# Fitting a nanobody to an ABM domain

How does a binder cover a surface where greasy side chains lie among charged ones? Burying nonpolar groups is favorable, but stripping water from a charge is costly unless a partner replaces it. The helices, strands and loops at this site on an ABM domain-containing protein from Pseudomonadota pose that problem. Every structure and binding outcome here is computed, and none is measured.

Target sequence: MIHEIAQITIKPGMEAQFEAGVAQAKPLFLRARGCHGLNLQRSIEEPSRYTLVVAWETVEDHMVHFRESDDFQTWRKLVGDCFVAPPQVHHVNTVI

Starting nanobody: QVQLQESGGGLVQAGGSLRLSCKASGITVRSFFMTWYRQAPGKERELVALILSIGSKYTVDSVKGRFTISRDNVQNTVYLEMNNLKPEDTAVYYCNANRYLMDEDYWGQGTQVTVSS

Predicted structure:
Amino acid sequence: MIHEIAQITIKPGMEAQFEAGVAQAKPLFLRARGCHGLNLQRSIEEPSRYTLVVAWETVEDHMVHFRESDDFQTWRKLVGDCFVAPPQVHHVNTVI
Amino acid sequence: QVQLQESGGGLVQAGGSLRLSCKASGITVRSFFMTWYRQAPGKERELVALILSIGSKYTVDSVKGRFTISRDNVQNTVYLEMNNLKPEDTAVYYCNANRYLMDEDYWGQGTQVTVSS
């Protein structure tokens, strides 16, 4: 099991809209092949910055199966207007 | 104004190698998810390899170990090194640039790869 780490910066004033969009998108992630959970973390120091953490069986489940799905297009439509810049995405293993 | 130009395709014998290039203008490849797709006649377009804006790479299982994506930020160019080519690899190969979760998507015209047995 690996984790997607998406680092996201939101247009000031759009934080509530973004959080609502993520809440609406949660079922899309949870039904996706290989997804085991999602949480959204908001930076204390920089309140317009967020980290989205998603548990996937494999990187391919995120970057191929989900990214190429119709649900990914719905996810993009729910939140895409909120971004200051494109999200920065990488994947991690848990080692401790 | 944005242009992706693929090159390096051609006819090659099975077991051979090719290097495809995708030169970008109007965008900076480092800032985009750069993806190679391919489409064989009568088939749907399929993802082959991608490189994330932060440099992480992925290659689909059917070409894993044979194809390698890379990026040259100075030349603003993305490559696909294709080794041990098989007739099944015959397709038009397309370069794509996309900003993750943004409504911004660019395509090249494609380059033909033909692998003879």

Numbering runs sequentially along each chain, without an antibody scheme. Residues belong to the binder unless marked as the target's. Each candidate is built from and compared with the current lead, initially the starting nanobody.

## The CDR loops across the helices and strands

R99I+D103A removes two CDR3 charges: R99 rests against target P86, and D103 grazes target R76. The candidate ranks far worse. No reliable pose emerges, and the mutations' effects cannot be separated.

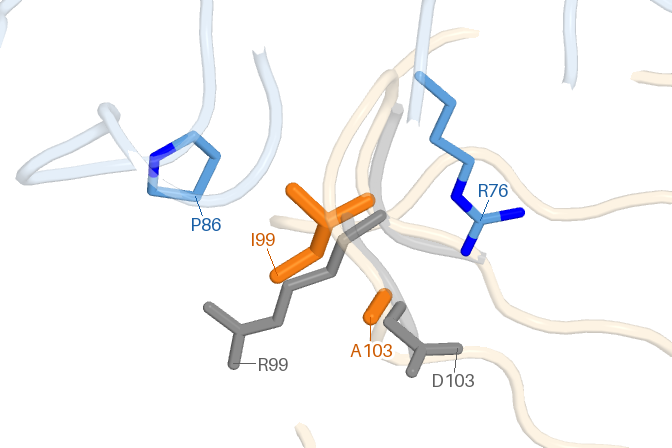
R99I+D103A with target R76 and P86; old side chains are gray, new ones orange and target residues blue. Throughout, dashed lines are the polar contacts of just the one model drawn; the discussion ignores those that don't recur across predictions.

F33N+L52F changes CDR1 and CDR2 residues that both lie against target M63. The ranking is essentially unchanged. N33 has no steady partner, while F52 reaches target V89. Elsewhere, Y58 gains a hydrogen bond to target E60 and Y37 loses one to target E68, among other shifts that may cancel out.

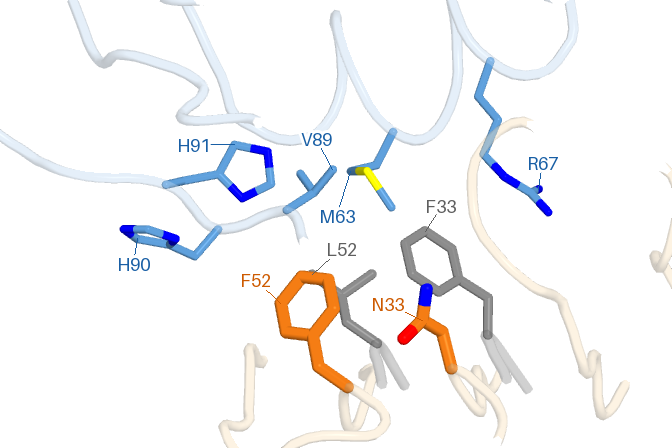
F33N+L52F with target M63, R67, V89, H90 and H91.

L52F+I54T alters CDR2 where L52 meets target M63 and I54 meets target H90. A large predicted loss follows, with no dependable pose. Since F52 is tolerated alongside N33, suspicion falls on the smaller, more polar threonine.

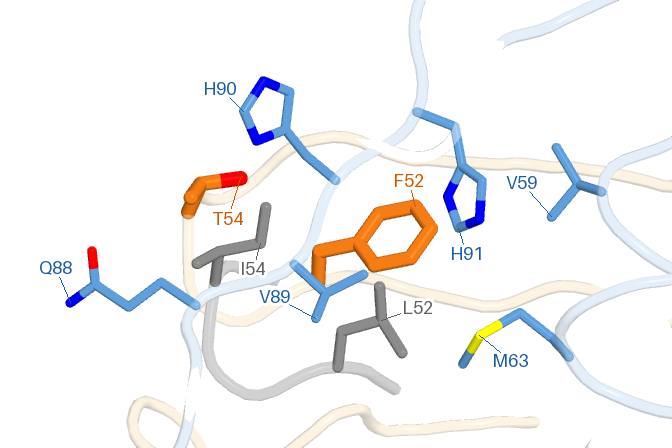
L52F+I54T with target V59, M63, Q88, V89, H90 and H91.

I54K+Y100I replaces that same neighbor of target H90 along with CDR3's Y100, which hydrogen-bonds to target H62 and contacts target F72 and V89. It ranks far worse and cannot be placed confidently. Isoleucine lacks tyrosine's ring and hydroxyl, though the lysine may also contribute.

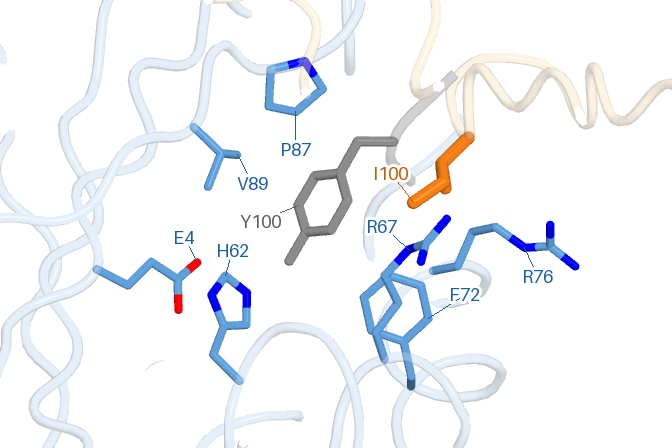
Y100I laid onto the earlier pose, with target E4, H62, R67, F72, R76, P87 and V89.

## CDR3 and the target's arginines

N98E puts an acid in CDR3 where asparagine only brushes target R67. It ranks better and becomes the current lead. E98 forms salt bridges with target R67 and R76, so charge pairing probably explains the predicted gain.

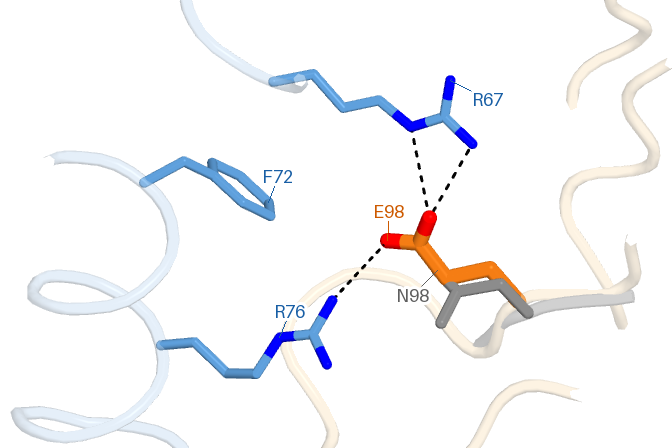
N98E with target R67, F72 and R76.

S53R+Y100V changes a CDR2 serine with no steady partner and the tyrosine against target H62, F72 and V89. The pair is predicted to diminish binding sharply. No convincing pose remains, plausibly because valine cannot span the tyrosine's contacts, although the arginine's effect is unknown.

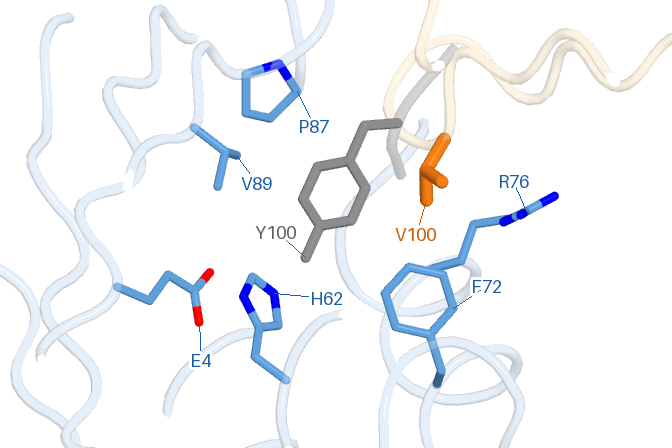
Y100V laid onto the earlier pose, with target E4, H62, F72, R76, P87 and V89.

R99W+D103Y substitutes aromatics for R99, beside target P86, and D103, now salt-bridged to target R76. This candidate ranks far worse, and its placement is uncertain. Added bulk or lost charges could be responsible.

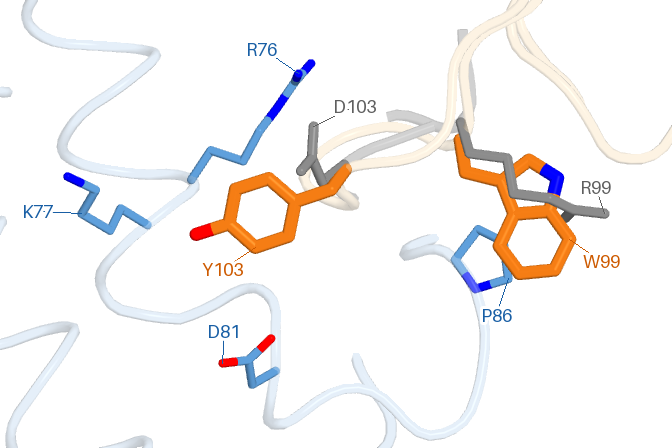
R99W+D103Y with target R76, K77, D81 and P86.

## Around target M63 and the neighboring strand

F33D+I54S puts small polar groups where hydrophobic ones touch target M63 and H90. The predicted loss is large. D33 pairs with target R67 and S54 hydrogen-bonds to the backbone of target V89, but T35 loses its hydrogen bond to target R67. The new polar bonds apparently fail to repay the lost packing.

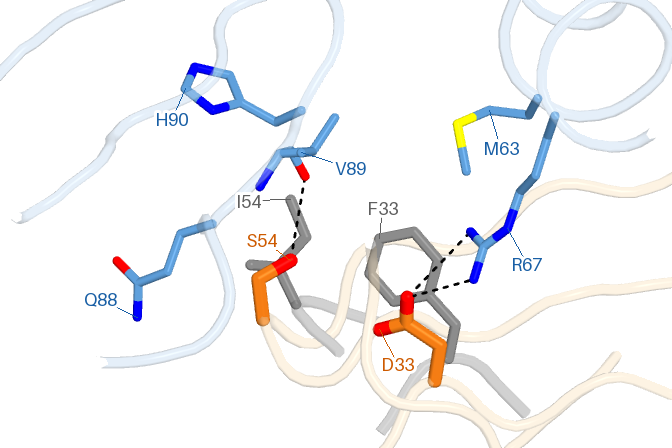
F33D+I54S with target M63, R67, Q88, V89 and H90.

S53T adds a methyl group to the unengaged CDR2 serine. It ranks about the same and is not kept. T53 hydrogen-bonds to target Q88, perhaps merely replacing bonds to water.

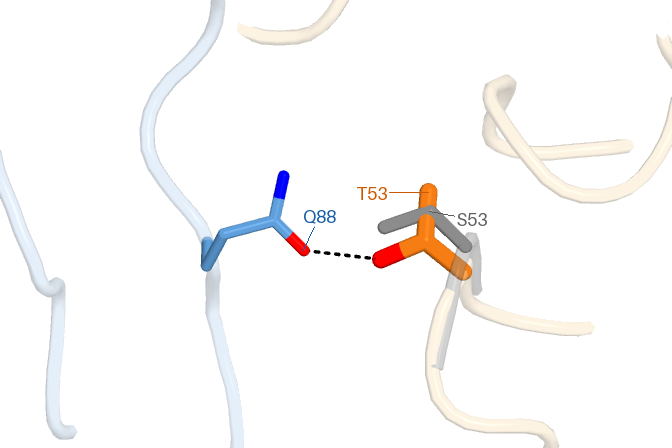
S53T with target Q88.

L50P+D103T changes a CDR2 leucine lying on target M63 and the aspartate paired with target R76. Predicted binding falls steeply, leaving no trustworthy pose. Proline lacks a backbone NH and may distort the base of CDR2, though the threonine could share the blame.

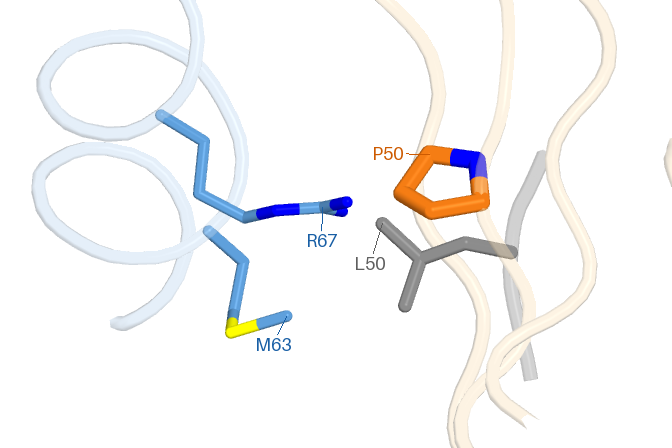
L50P with target M63 and R67.

I54T+E98F replaces the isoleucine on target H90 and the glutamate bridging target R67 and R76. It ranks far worse. F98 settles against target M63, R67 and F72, while T54 has no lasting contact. The ring's packing seemingly cannot offset losing both the salt bridges and the isoleucine.

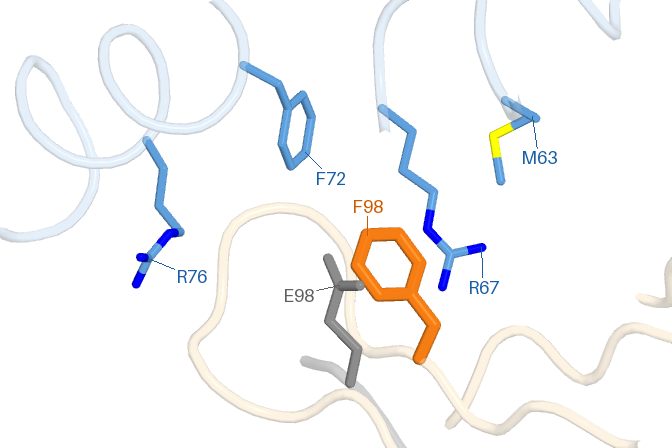
E98F with target M63, R67, F72 and R76.

## The target's aromatic patch and its rim

N96S+L101S shortens two CDR3 residues. N96 skims target R67, whereas L101 nestles among target F72, W75, R76, F83 and P87. The result is a large predicted loss without a credible pose. Serine probably leaves this mostly nonpolar patch unfilled.

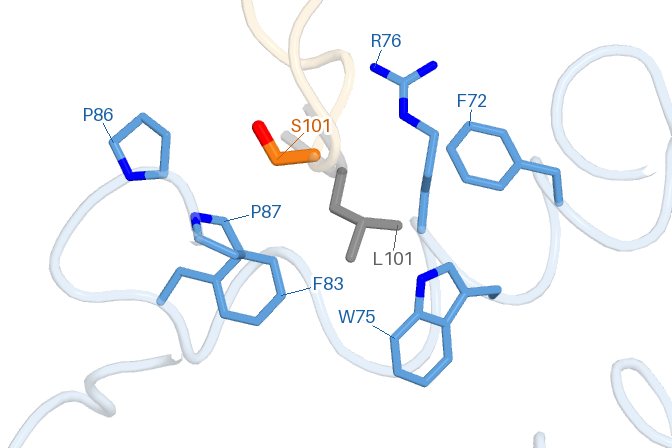
L101S with target F72, W75, R76, F83, P86 and P87.

N96Q+D103W enlarges the asparagine near target R67 and the aspartate paired with target R76. This candidate ranks worse. Q96 still only skims its neighbor, W103 lies along target R76 and K77, and D105 takes over the salt bridge. Y58 loses contact with target V64, but these shifts offer no clear explanation.

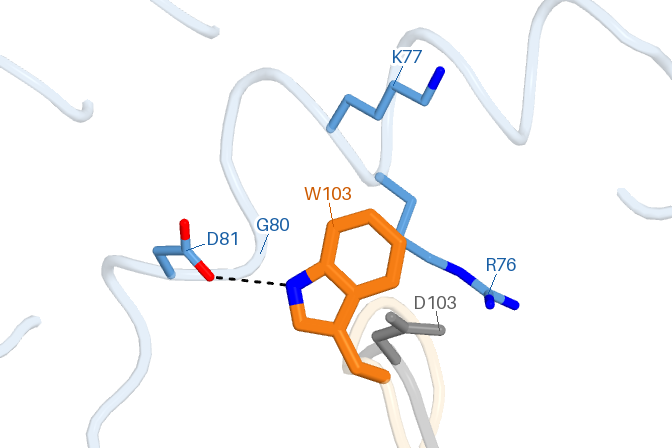
D103W with target R76, K77, G80 and D81.

Y100L+M102Y changes the tyrosine bonded to target H62 and the adjacent methionine, which touches target A85 and P86 and makes a backbone hydrogen bond to target R76. It ranks far worse, with no reliable placement. Losing the ring and hydroxyl at 100 is again a plausible cause.

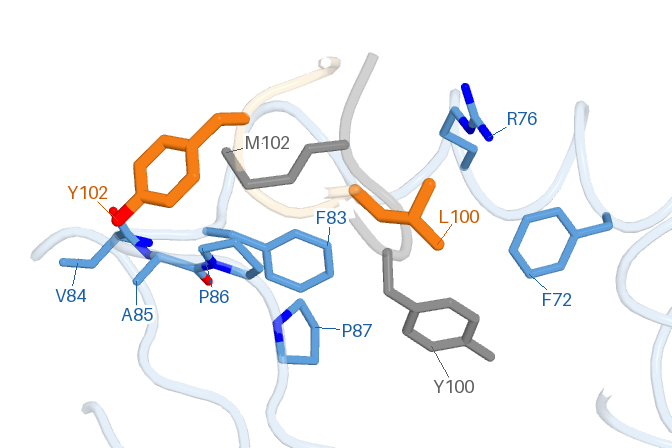
Y100L+M102Y laid onto the earlier pose, with target F72, R76, F83, V84, A85, P86 and P87.

Y58W+L101Y enlarges CDR2's Y58, which hydrogen-bonds to target E60 and touches target V64, and the leucine in the aromatic patch. It is predicted to diminish binding greatly, and the pose is unresolved. Position 101 may need leucine's size as well as its greasiness, though neither replacement is tested alone.

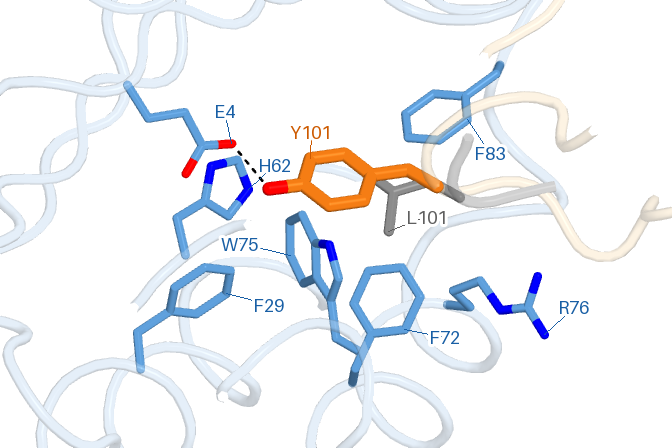
L101Y with target E4, F29, H62, F72, W75, R76 and F83.

## From target V89 across to R67

L52M+S53T changes the leucine on target M63 and the partnerless serine beside it. The pair is predicted to boost binding and joins the current lead. M52 reaches target V89 and H91, T53 grazes target Q88, and D105 pairs with target R76. Because S53T alone is neutral, the flexible methionine is the likelier contributor.

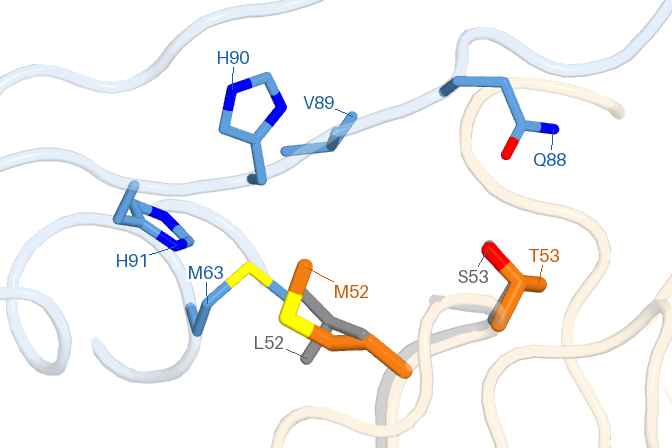
L52M+S53T with target M63, Q88, V89, H90 and H91.

F33I+D103P replaces the ring on target M63 and an aspartate that now only brushes target R76. It ranks better, and both mutations carry forward. Both new residues touch the target lightly, Y100 gains packing against target H62, and D105 loses its salt bridge. Proline may favorably stiffen CDR3, but the contacts leave the cause open.

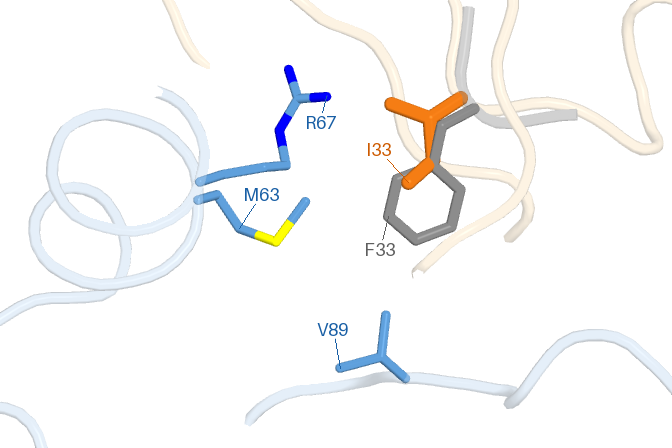
F33I with target M63, R67 and V89.

R99H+Y100R alters the arginine on target P86 and the tyrosine against target H62, F72 and V89. A large predicted loss results, with no secure pose. A charged arginine probably suits the tyrosine's largely nonpolar surroundings poorly, and H99 may add to the cost.

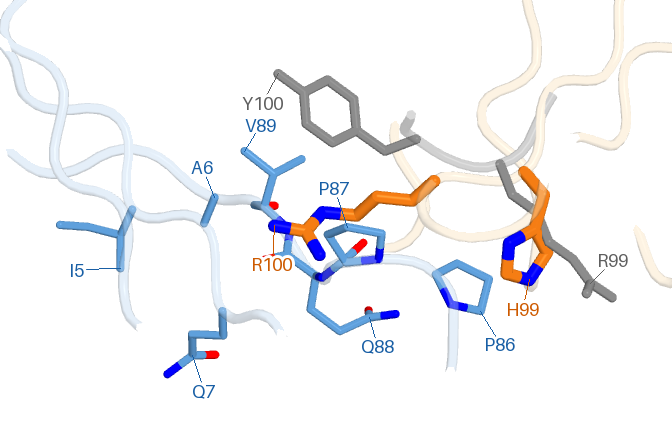
R99H+Y100R laid onto the earlier pose, with target I5, A6, Q7, P86, P87, Q88 and V89.

T35L+E98W replaces two partners of target R67, the hydrogen-bonded CDR1 threonine and the salt-bridged glutamate. The candidate ranks better and becomes the current lead. W98 covers target M63, R67 and F72, while L35 scarcely reaches the arginine and N96 now hydrogen-bonds to it. Framework contacts with target E68 disappear. Broad packing may outweigh charge pairing here; unlike the F98 candidate, this one also keeps I54.

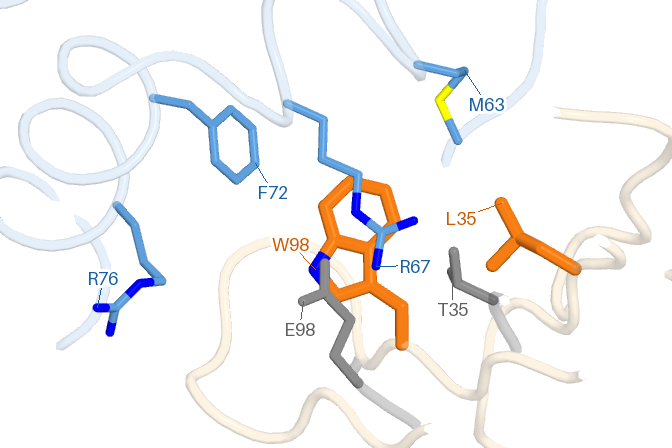
T35L+E98W with target M63, R67, F72 and R76.

## The whole interface

The best design carries F33I+T35L+L52M+S53T+N98W+D103P. It ranks far better than the start, and its interface is predicted with confidence.

Final sequence: QVQLQESGGGLVQAGGSLRLSCKASGITVRSFIMLWYRQAPGKERELVALIMTIGSKYTVDSVKGRFTISRDNVQNTVYLEMNNLKPEDTAVYYCNAWRYLMPEDYWGQGTQVTVSS

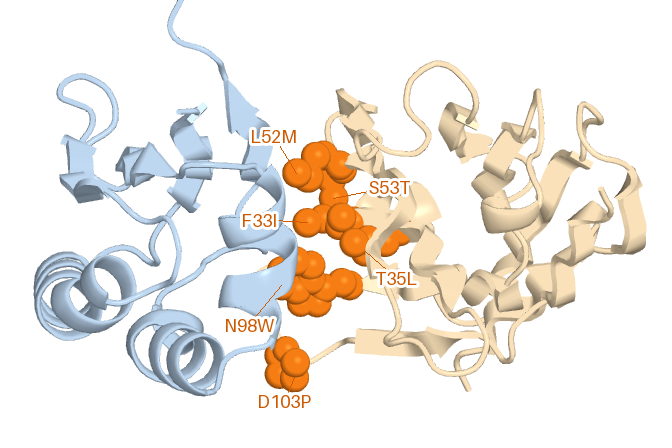
The final complex, target pale blue and binder pale orange, with side chains that differ from the start as orange spheres.

The predictions favor a CDR3 with leucine at 101 in the target's aromatic patch and tyrosine at 100, whose ring meets target F72 and V89 and which hydrogen-bonds to target E4 and H62. Position 98 should engage target R67, through glutamate or, better still alongside L35, tryptophan. N96, Y37 and D105 then supply that arginine's polar partners.

Around this center, the models favor nonpolar side chains at 33, 50 and 52 over target M63, isoleucine at 54 against target H90, and keeping Y58 by target E60 and R99 by target P86. Although the evidence comes from paired mutations, they argue against replacing Y100 or R99, resizing L101, making 54 polar or putting proline at 50.